# Substitutions in a nanobody against a Nocardia peptidase A2 domain-containing protein

Target, a Nocardia peptidase A2 domain-containing protein (possibly one domain of it): MTPDEQTRHAHPQVTAEDLRMLLDTGSDGTRLVLVQGQVRLETGGAVEGLELIRRADLSDRVGAHPDQHELLEQAELLNTLIRLQGA

Starting nanobody (VHH): EVQLLESGGGLVQPGGSLRLSCAASGFTSSIPFMSWVRQAPGKGPEWVSGILEDGDSTYYARSVKGRFTISRDNSKNTLYLQMNSLRAEDTAVYYCARLVFTGSPFGLILVDDYRGQGTLVTVSS

This is the structural model for those sequences.
């Protein structure tokens, strides 16, 4: 079994692209949420599912113009935390 | 009852170093993810760094990357933060915490058994 096959079974739910989208198109109150295994951007007051991170919090962590590596690190962290919450 | 106790804070000049410790007690099993969170005067809490149970998977906010090093000693249930090249902006009360997923710094579940009292770091010339 290759490392890629084990990684694919743990399929990341949050991608660097999701985080880039949050930074590029959201307001400070926009959030990345997990709803029934799906990652979505939410800007409204009422939120279904699990709130993963707000745009403002991500911006505080990585700045306004993070590189791809910084985004991949944050995605890895969020995916790890999702798995730990489900354990 | 789970308890976290931070120590190692103090007054230091810019460019100086401090090492913070967090002693954890009352846990019946390993803690899979631990974090340092800081709160500057008049500001909301800011996540600084986190570390997984394996002691090798470490994460940092951009503002501290390259200057701060998180580590843990699972045999002592102790979390550490080595802070180098300190700046005035690093002045804050530093807390160790079990991070529970809420999606924001204000959403950390900050009950007494999820963080300590904090330790004050003042960076001033």
């Amino acid at each position: 079994m290759t490392p890629d096959e084990q990684t694919r079974h743990a399929h990341p739910q949050v991608t660097a692209e999701d985080l880039r989208m949050l930074l590029d198109t959201g307001s400070d109150g926009t959030r990345l949420v997990l709803v029934q295994g799906q990652v979505r951007l939410e800007t409204g007051g009422a939120v279904e599912g699990l709130e993963l991170i707000r745009r403002a919090d991500l911006s505080d962590r990585v700045g306004a113009h993070p590189d791809q590596h910084e985004l991949l690190e944050q995605a890895e962290l969020l995916n790890t935390l999702i798995r730990l919450q489900g354990a | 009852e789970v308890q976290l106790l931070e120590s190692g804070g103090g007054l230091v000049q810019p460019g100086g170093s401090l090492r913070l410790s967090c002693a954890a007690s009352g846990f019946t099993s390993s803690i899979p993810f631990m974090s340092w969170v800081r709160q500057a005067p008049g500001k909301g809490p800011e996540w600084v760094s986190g570390i997984l149970e394996d002691g090798d998977s470490t994460y940092y906010a951009r503002s501290v990357k390259g200057r701060f090093t998180i580590s843990r000693d699972n045999s002592k249930n102790t979390l550490y933060l080595q802070m180098n090249s300190l700046r005035a902006e690093d002045t804050a009360v530093y807390y160790c915490a079990r991070l529970v997923f809420t999606g924001s710094p204000f959403g950390l579940i900050l009950v007494d058994d999820y963080r300590g009292q904090g330790t004050l770091v003042t960076v001033s010339s």

Residues were numbered sequentially along each chain, without an antibody scheme. The site centred on a helical target patch of Leu77, Thr80, Leu81 and Leu84, covered by binder Pro32, Phe33, Trp47, Leu52, Tyr59 and Leu99. On one side, binder Arg62 and Lys65 formed salt bridges with target Glu70 and Glu73. On the other, CDR3 met the target strand carrying Leu50, Glu51, Leu52 and Arg54.

Nothing was measured in a lab: a model predicted every structure, and its interface score decided each outcome. The reference at each step was the best design so far.

## Step 1: leucine at 106

Leucine in place of Phe106 scored level with the reference and was not kept. The phenylalanine had only grazed target Arg54, and leucine found no lasting partner, so apparently little was at stake.

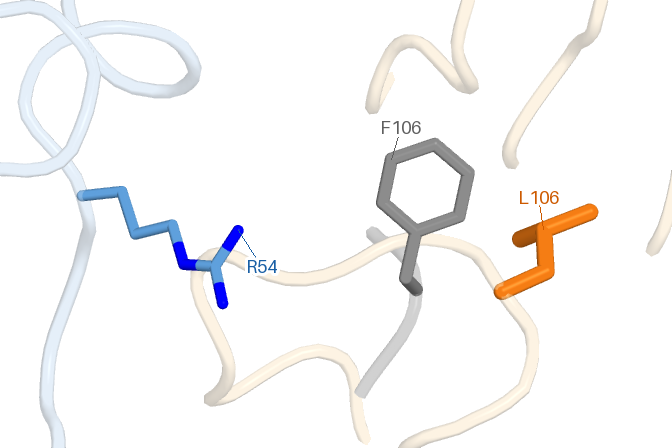
Leucine (new side chain, orange) in place of Phe106 (old, gray), with target Arg54 (blue). In every panel, a dashed line is a polar contact in that particular model; the text follows the consensus of the predictions, so the two can differ.

## Step 2: arginine at 109

Arginine in place of Ile109 was computed to be neutral and was set aside. Unlike isoleucine, it lay against target Glu51, and in a shifted pose binder Leu108 and Leu110 gained backbone hydrogen bonds to that residue. Repulsion from nearby target Arg54 may have offset these gains.

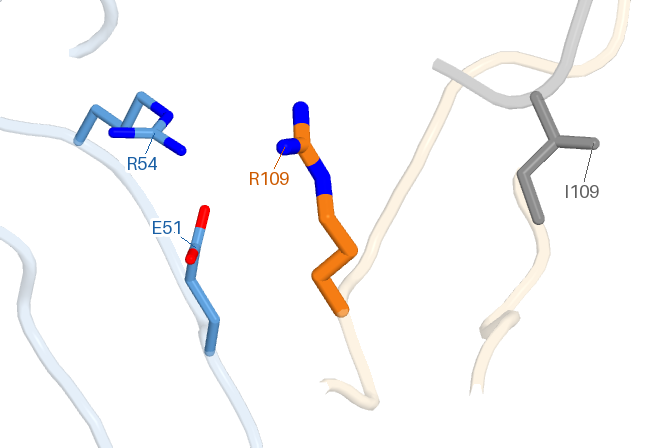
Arginine in place of Ile109 with target Glu51 and Arg54, the old binder overlaid on the new pose.

## Step 3: arginine at 59 and 102

With arginine in place of both Tyr59 and Thr102, the design underperformed in silico and was dropped. Tyr59 had hydrogen-bonded to target Glu76 and rested against Glu76 and Leu77, whereas Thr102 had no regular partner. The variant could not be placed reliably, leaving its contacts unknown.

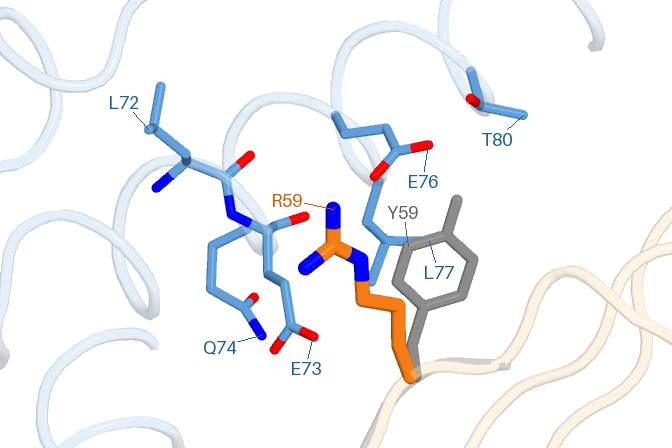
Arginine in place of Tyr59, overlaid on the earlier pose near target Glu73, Glu76, Leu77 and Thr80.

## Step 4: asparagine at 30

Asparagine in place of Ser30 left the score essentially unchanged, and the reference stood. Neither residue engaged the target consistently from this CDR1 position.

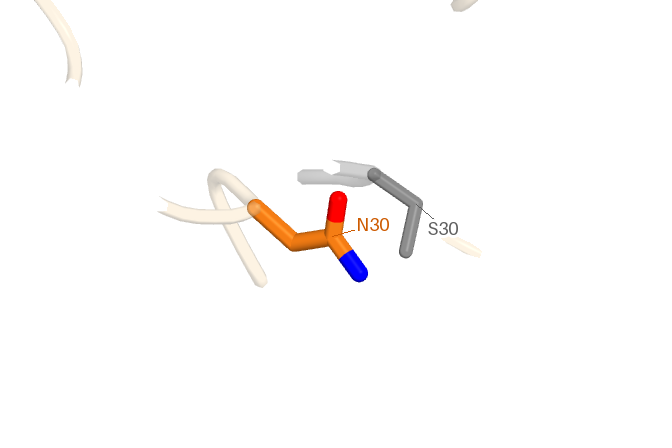
Asparagine in place of Ser30, with no target residue near enough to draw.

## Step 5: arginine at 102

Arginine in place of Thr102, this time alone, tied with the reference and was not retained. It made no stable contact, although the pose moved and binder residues 108 to 110 engaged target Glu51. By inference, replacing Tyr59 probably caused the loss in step 3.

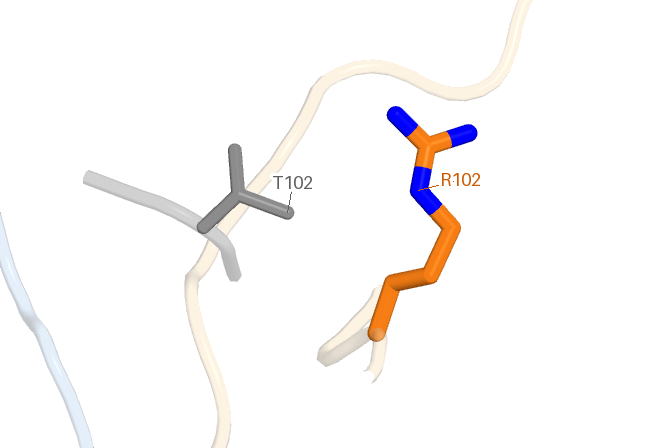
Arginine in place of Thr102, the old binder overlaid on the new pose, with no target residue nearby.

## Step 6: lysine at 102

Lysine in place of Thr102 was also neutral by the score, so threonine stayed. The side chain remained unengaged, while a shift in pose gave binder Leu108 a backbone hydrogen bond to target Glu51.

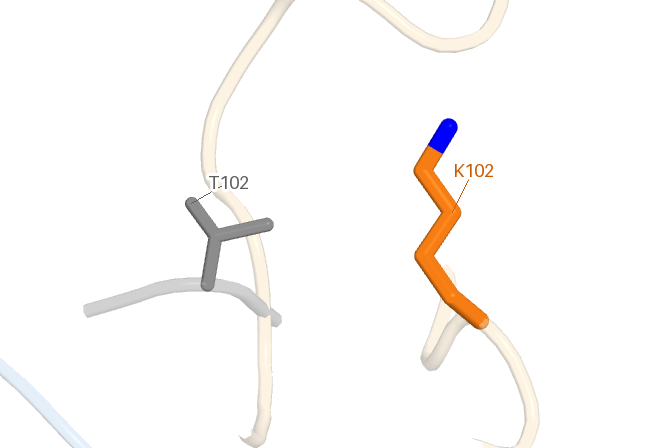
Lysine in place of Thr102, the old binder overlaid on the new pose, with no target residue nearby.

## Step 7: tyrosine at 33

Tyrosine in place of Phe33 scored far above the reference and was carried forward. Both rings sat against target Leu77 and Leu81, so the direct contacts did not explain the value of a hydroxyl in CDR1. The pose changed, however, and binder Phe106 now nestled among target Leu50, Leu52, Leu78, Leu81 and Ile82. The benefit may have come from how the whole nanobody was seated.

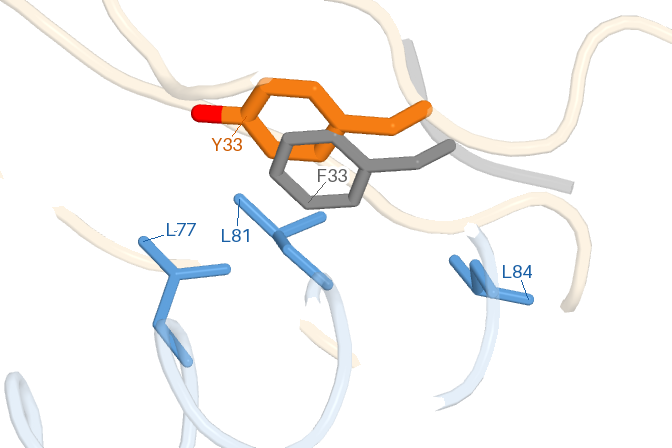
Tyrosine in place of Phe33, with target Leu77, Leu81 and Leu84.

## Step 8: leucine at 106

Leucine in place of Phe106 matched the new reference in silico and was not adopted. It gave up the phenylalanine's hydrophobic cluster and merely brushed target Val47 and Glu51. That packing, though extensive, appeared dispensable.

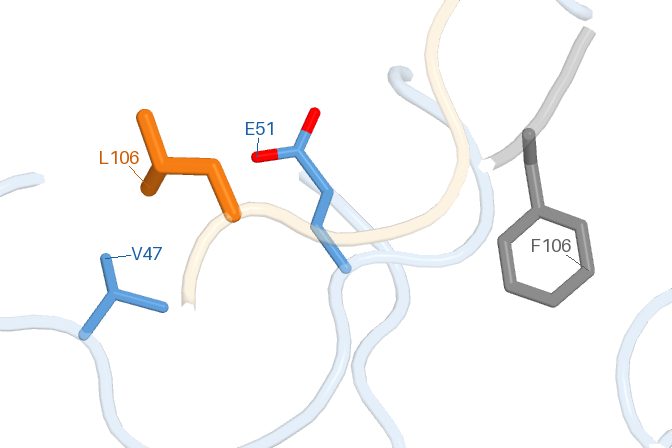
Leucine in place of Phe106 with target Val47 and Glu51, the old binder overlaid on the new pose.

## Step 9: phenylalanine at 33, isoleucine at 52

Phenylalanine in place of Tyr33, with isoleucine in place of binder Leu52, was computed to be strongly unfavorable and was discarded. Residue 33 still met target Leu77 and Leu81, and residue 52 still met target Thr80. The pose shifted, and binder Phe101 regained target Leu52 and Leu81. Undoing step 7 was the likely cause, though a cost from isoleucine could not be excluded.

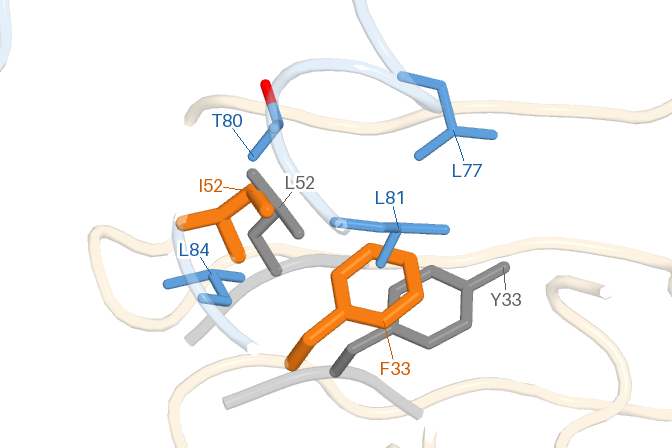
Phenylalanine in place of Tyr33 and isoleucine in place of Leu52, with target Leu77, Thr80, Leu81 and Leu84.

## Step 10: isoleucine at 100

Isoleucine in place of Val100 made no appreciable difference to the score, and valine stayed. Valine had only skimmed target Gln85 and isoleucine held no contact, consistent with a peripheral CDR3 position.

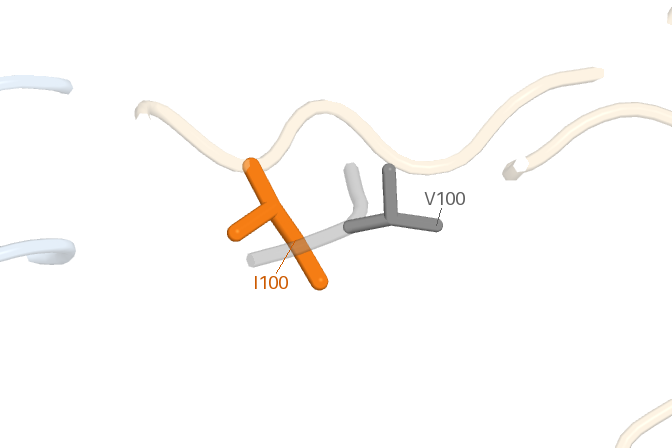
Isoleucine in place of Val100, with no target residue near enough to draw.

## Step 11: serine at 33, tyrosine at 106

Serine in place of Tyr33, with tyrosine in place of Phe106, was far inferior by the score and was dropped. No dependable pose emerged. Serine probably could not cover target Leu77 and Leu81, and a hydroxyl at binder 106 may have suited the hydrophobic cluster poorly, but the effects were not separated.

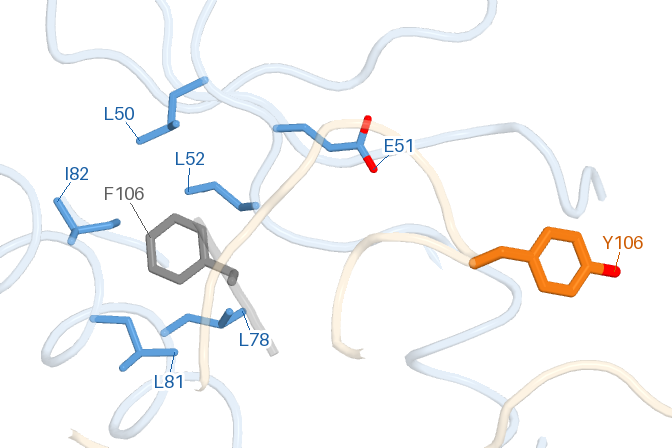
Tyrosine in place of Phe106, overlaid on the earlier pose near target Leu50, Leu52, Leu78, Leu81 and Ile82.

## Step 12: isoleucine at 106, arginine at 109

A design with isoleucine in place of Phe106 and arginine in place of Ile109 outperformed the reference in silico and replaced it. Residue 106 left the hydrophobic cluster for light contact with target Arg31 and Gly45 to Glu48. Arg109 formed a salt bridge with target Glu51, whose backbone also hydrogen-bonded to binder Leu110. Charge pairing, without the Arg54 proximity of step 2, plausibly helped, although neither substitution was tested alone in this background.

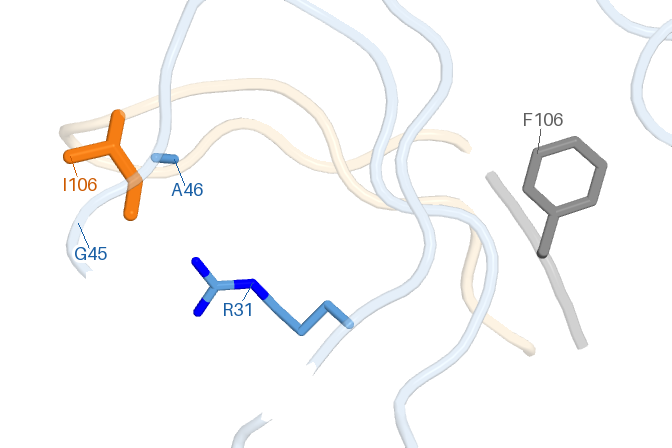
Isoleucine in place of Phe106 with target Arg31, Gly45 and Ala46, the old binder overlaid on the new pose.

## Step 13: leucine at 32, tryptophan at 33

Leucine in place of Pro32, with tryptophan in place of Tyr33, scored far below the reference and was rejected. The original pair had covered target Leu77, Leu81 and Leu84, while the variant's placement was uncertain. A bulkier ring, the loss of proline's rigidity, or both may have spoiled the fit.

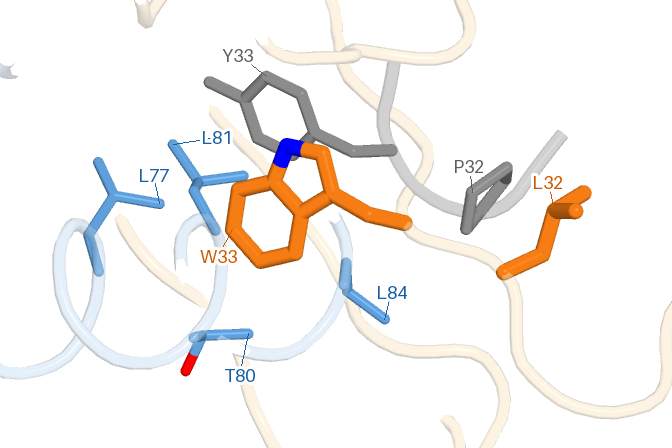
Leucine in place of Pro32 and tryptophan in place of Tyr33, with target Leu77, Thr80, Leu81 and Leu84.

## Step 14: glutamine at 108, valine at 110

Glutamine in place of Leu108 and valine in place of Leu110 were together expected to enhance affinity, and both were kept. Gln108 preserved the backbone hydrogen bonds to target Gly49 and Glu51 and added a hydrogen bond to target Gln85. Val110 kept its backbone bond to target Glu51 but exchanged packing against Leu81 for Leu50 and Leu52. The polar amide, valine's preference for strand conformations, or both could have contributed.

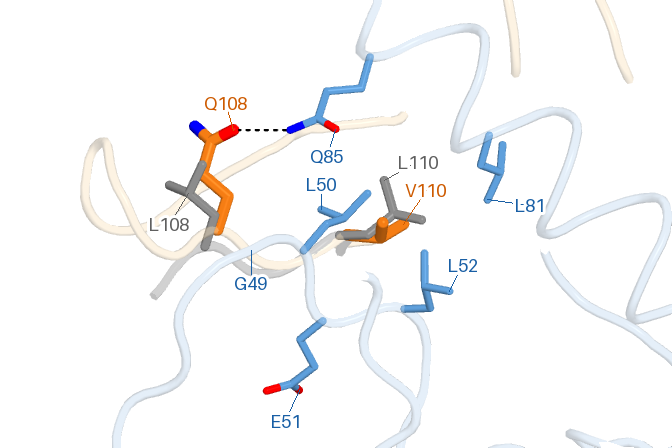
Glutamine in place of Leu108 and valine in place of Leu110, with target Gly49 to Leu52, Leu81 and Gln85.

## Step 15: aspartate at 101, histidine at 106

Aspartate in place of Phe101, with histidine in place of Ile106, was expected to reduce affinity and was not kept. Phe101 had lain against target Leu50, Leu84 and Gln85, whereas aspartate scarcely reached Gln85. Binder residues 106 and 108 lost their backbone bonds to target Gly49, and Gln108 also lost its bond to target Gln85. A charge probably suited this largely nonpolar patch poorly, though histidine's share was unresolved.

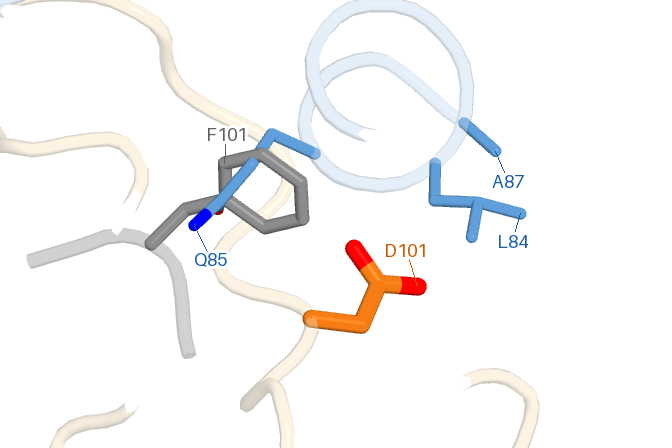
Aspartate in place of Phe101 with target Leu84, Gln85 and Ala87, the old binder overlaid on the new pose.

## Step 16: tryptophan at 106, lysine at 109

Tryptophan in place of Ile106, with lysine in place of Arg109, scored on a par with the reference, which stood. Tryptophan retained the backbone bond to target Gly49, which needed no particular side chain, and lysine kept a positive residue against target Glu51.

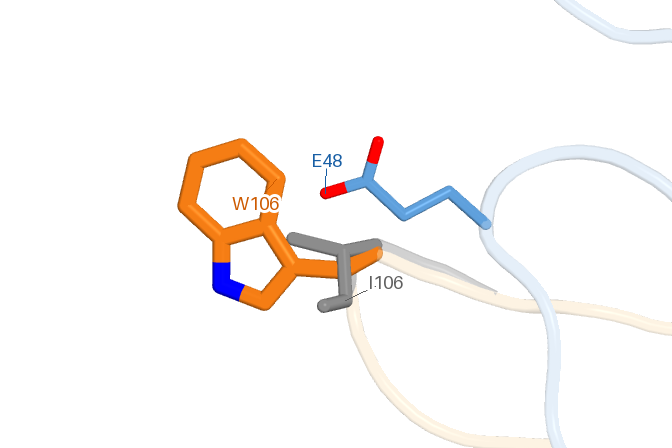
Tryptophan in place of Ile106, with target Glu48.

## The resulting design

The best design came from step 14 and scored far above the start, with a confidently predicted interface. Its new residues were Tyr33, Ile106, Gln108, Arg109 and Val110.

Final sequence: EVQLLESGGGLVQPGGSLRLSCAASGFTSSIPYMSWVRQAPGKGPEWVSGILEDGDSTYYARSVKGRFTISRDNSKNTLYLQMNSLRAEDTAVYYCARLVFTGSPIGQRVVDDYRGQGTLVTVSS

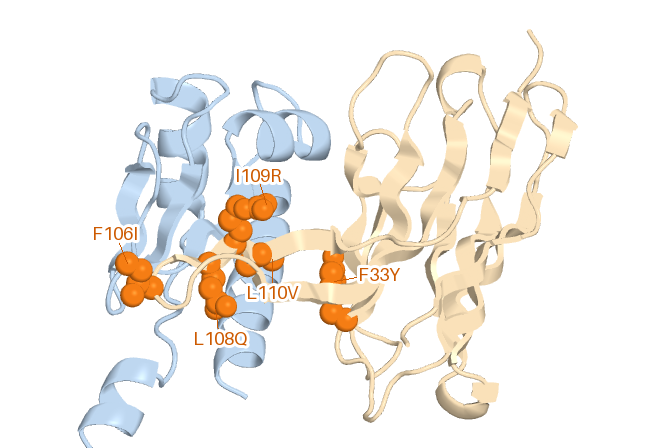
The final complex, with the target pale blue, the binder pale orange and side chains differing from the start as orange spheres.

## What this target wants from a binder

The predictions favored nonpolar cover over target Leu77, Thr80, Leu81 and Leu84, supplied by binder Pro32, Tyr33, Trp47, Leu52, Leu99 and Phe101. Tyrosine at 33 gave the only large gain. At the target's acidic edge, binder Tyr59 hydrogen-bonded to Glu76, while binder Arg62 and Lys65, never varied, paired with Glu70 and Glu73.

They also favored a CDR3 whose backbone bonded to target Gly49 and Glu51, with glutamine at 108, a positive residue at 109 and valine at 110, all adopted through paired substitutions. Extra backbone bonds did not by themselves ensure a gain. Binder positions 30, 100 and 102 tolerated the single substitutions tried, and 106 accepted several hydrophobic side chains.

The predictions argued against arginine at 59 and, with the caveat that each came in a pair, against serine or tryptophan at 33, leucine at 32 and aspartate at 101.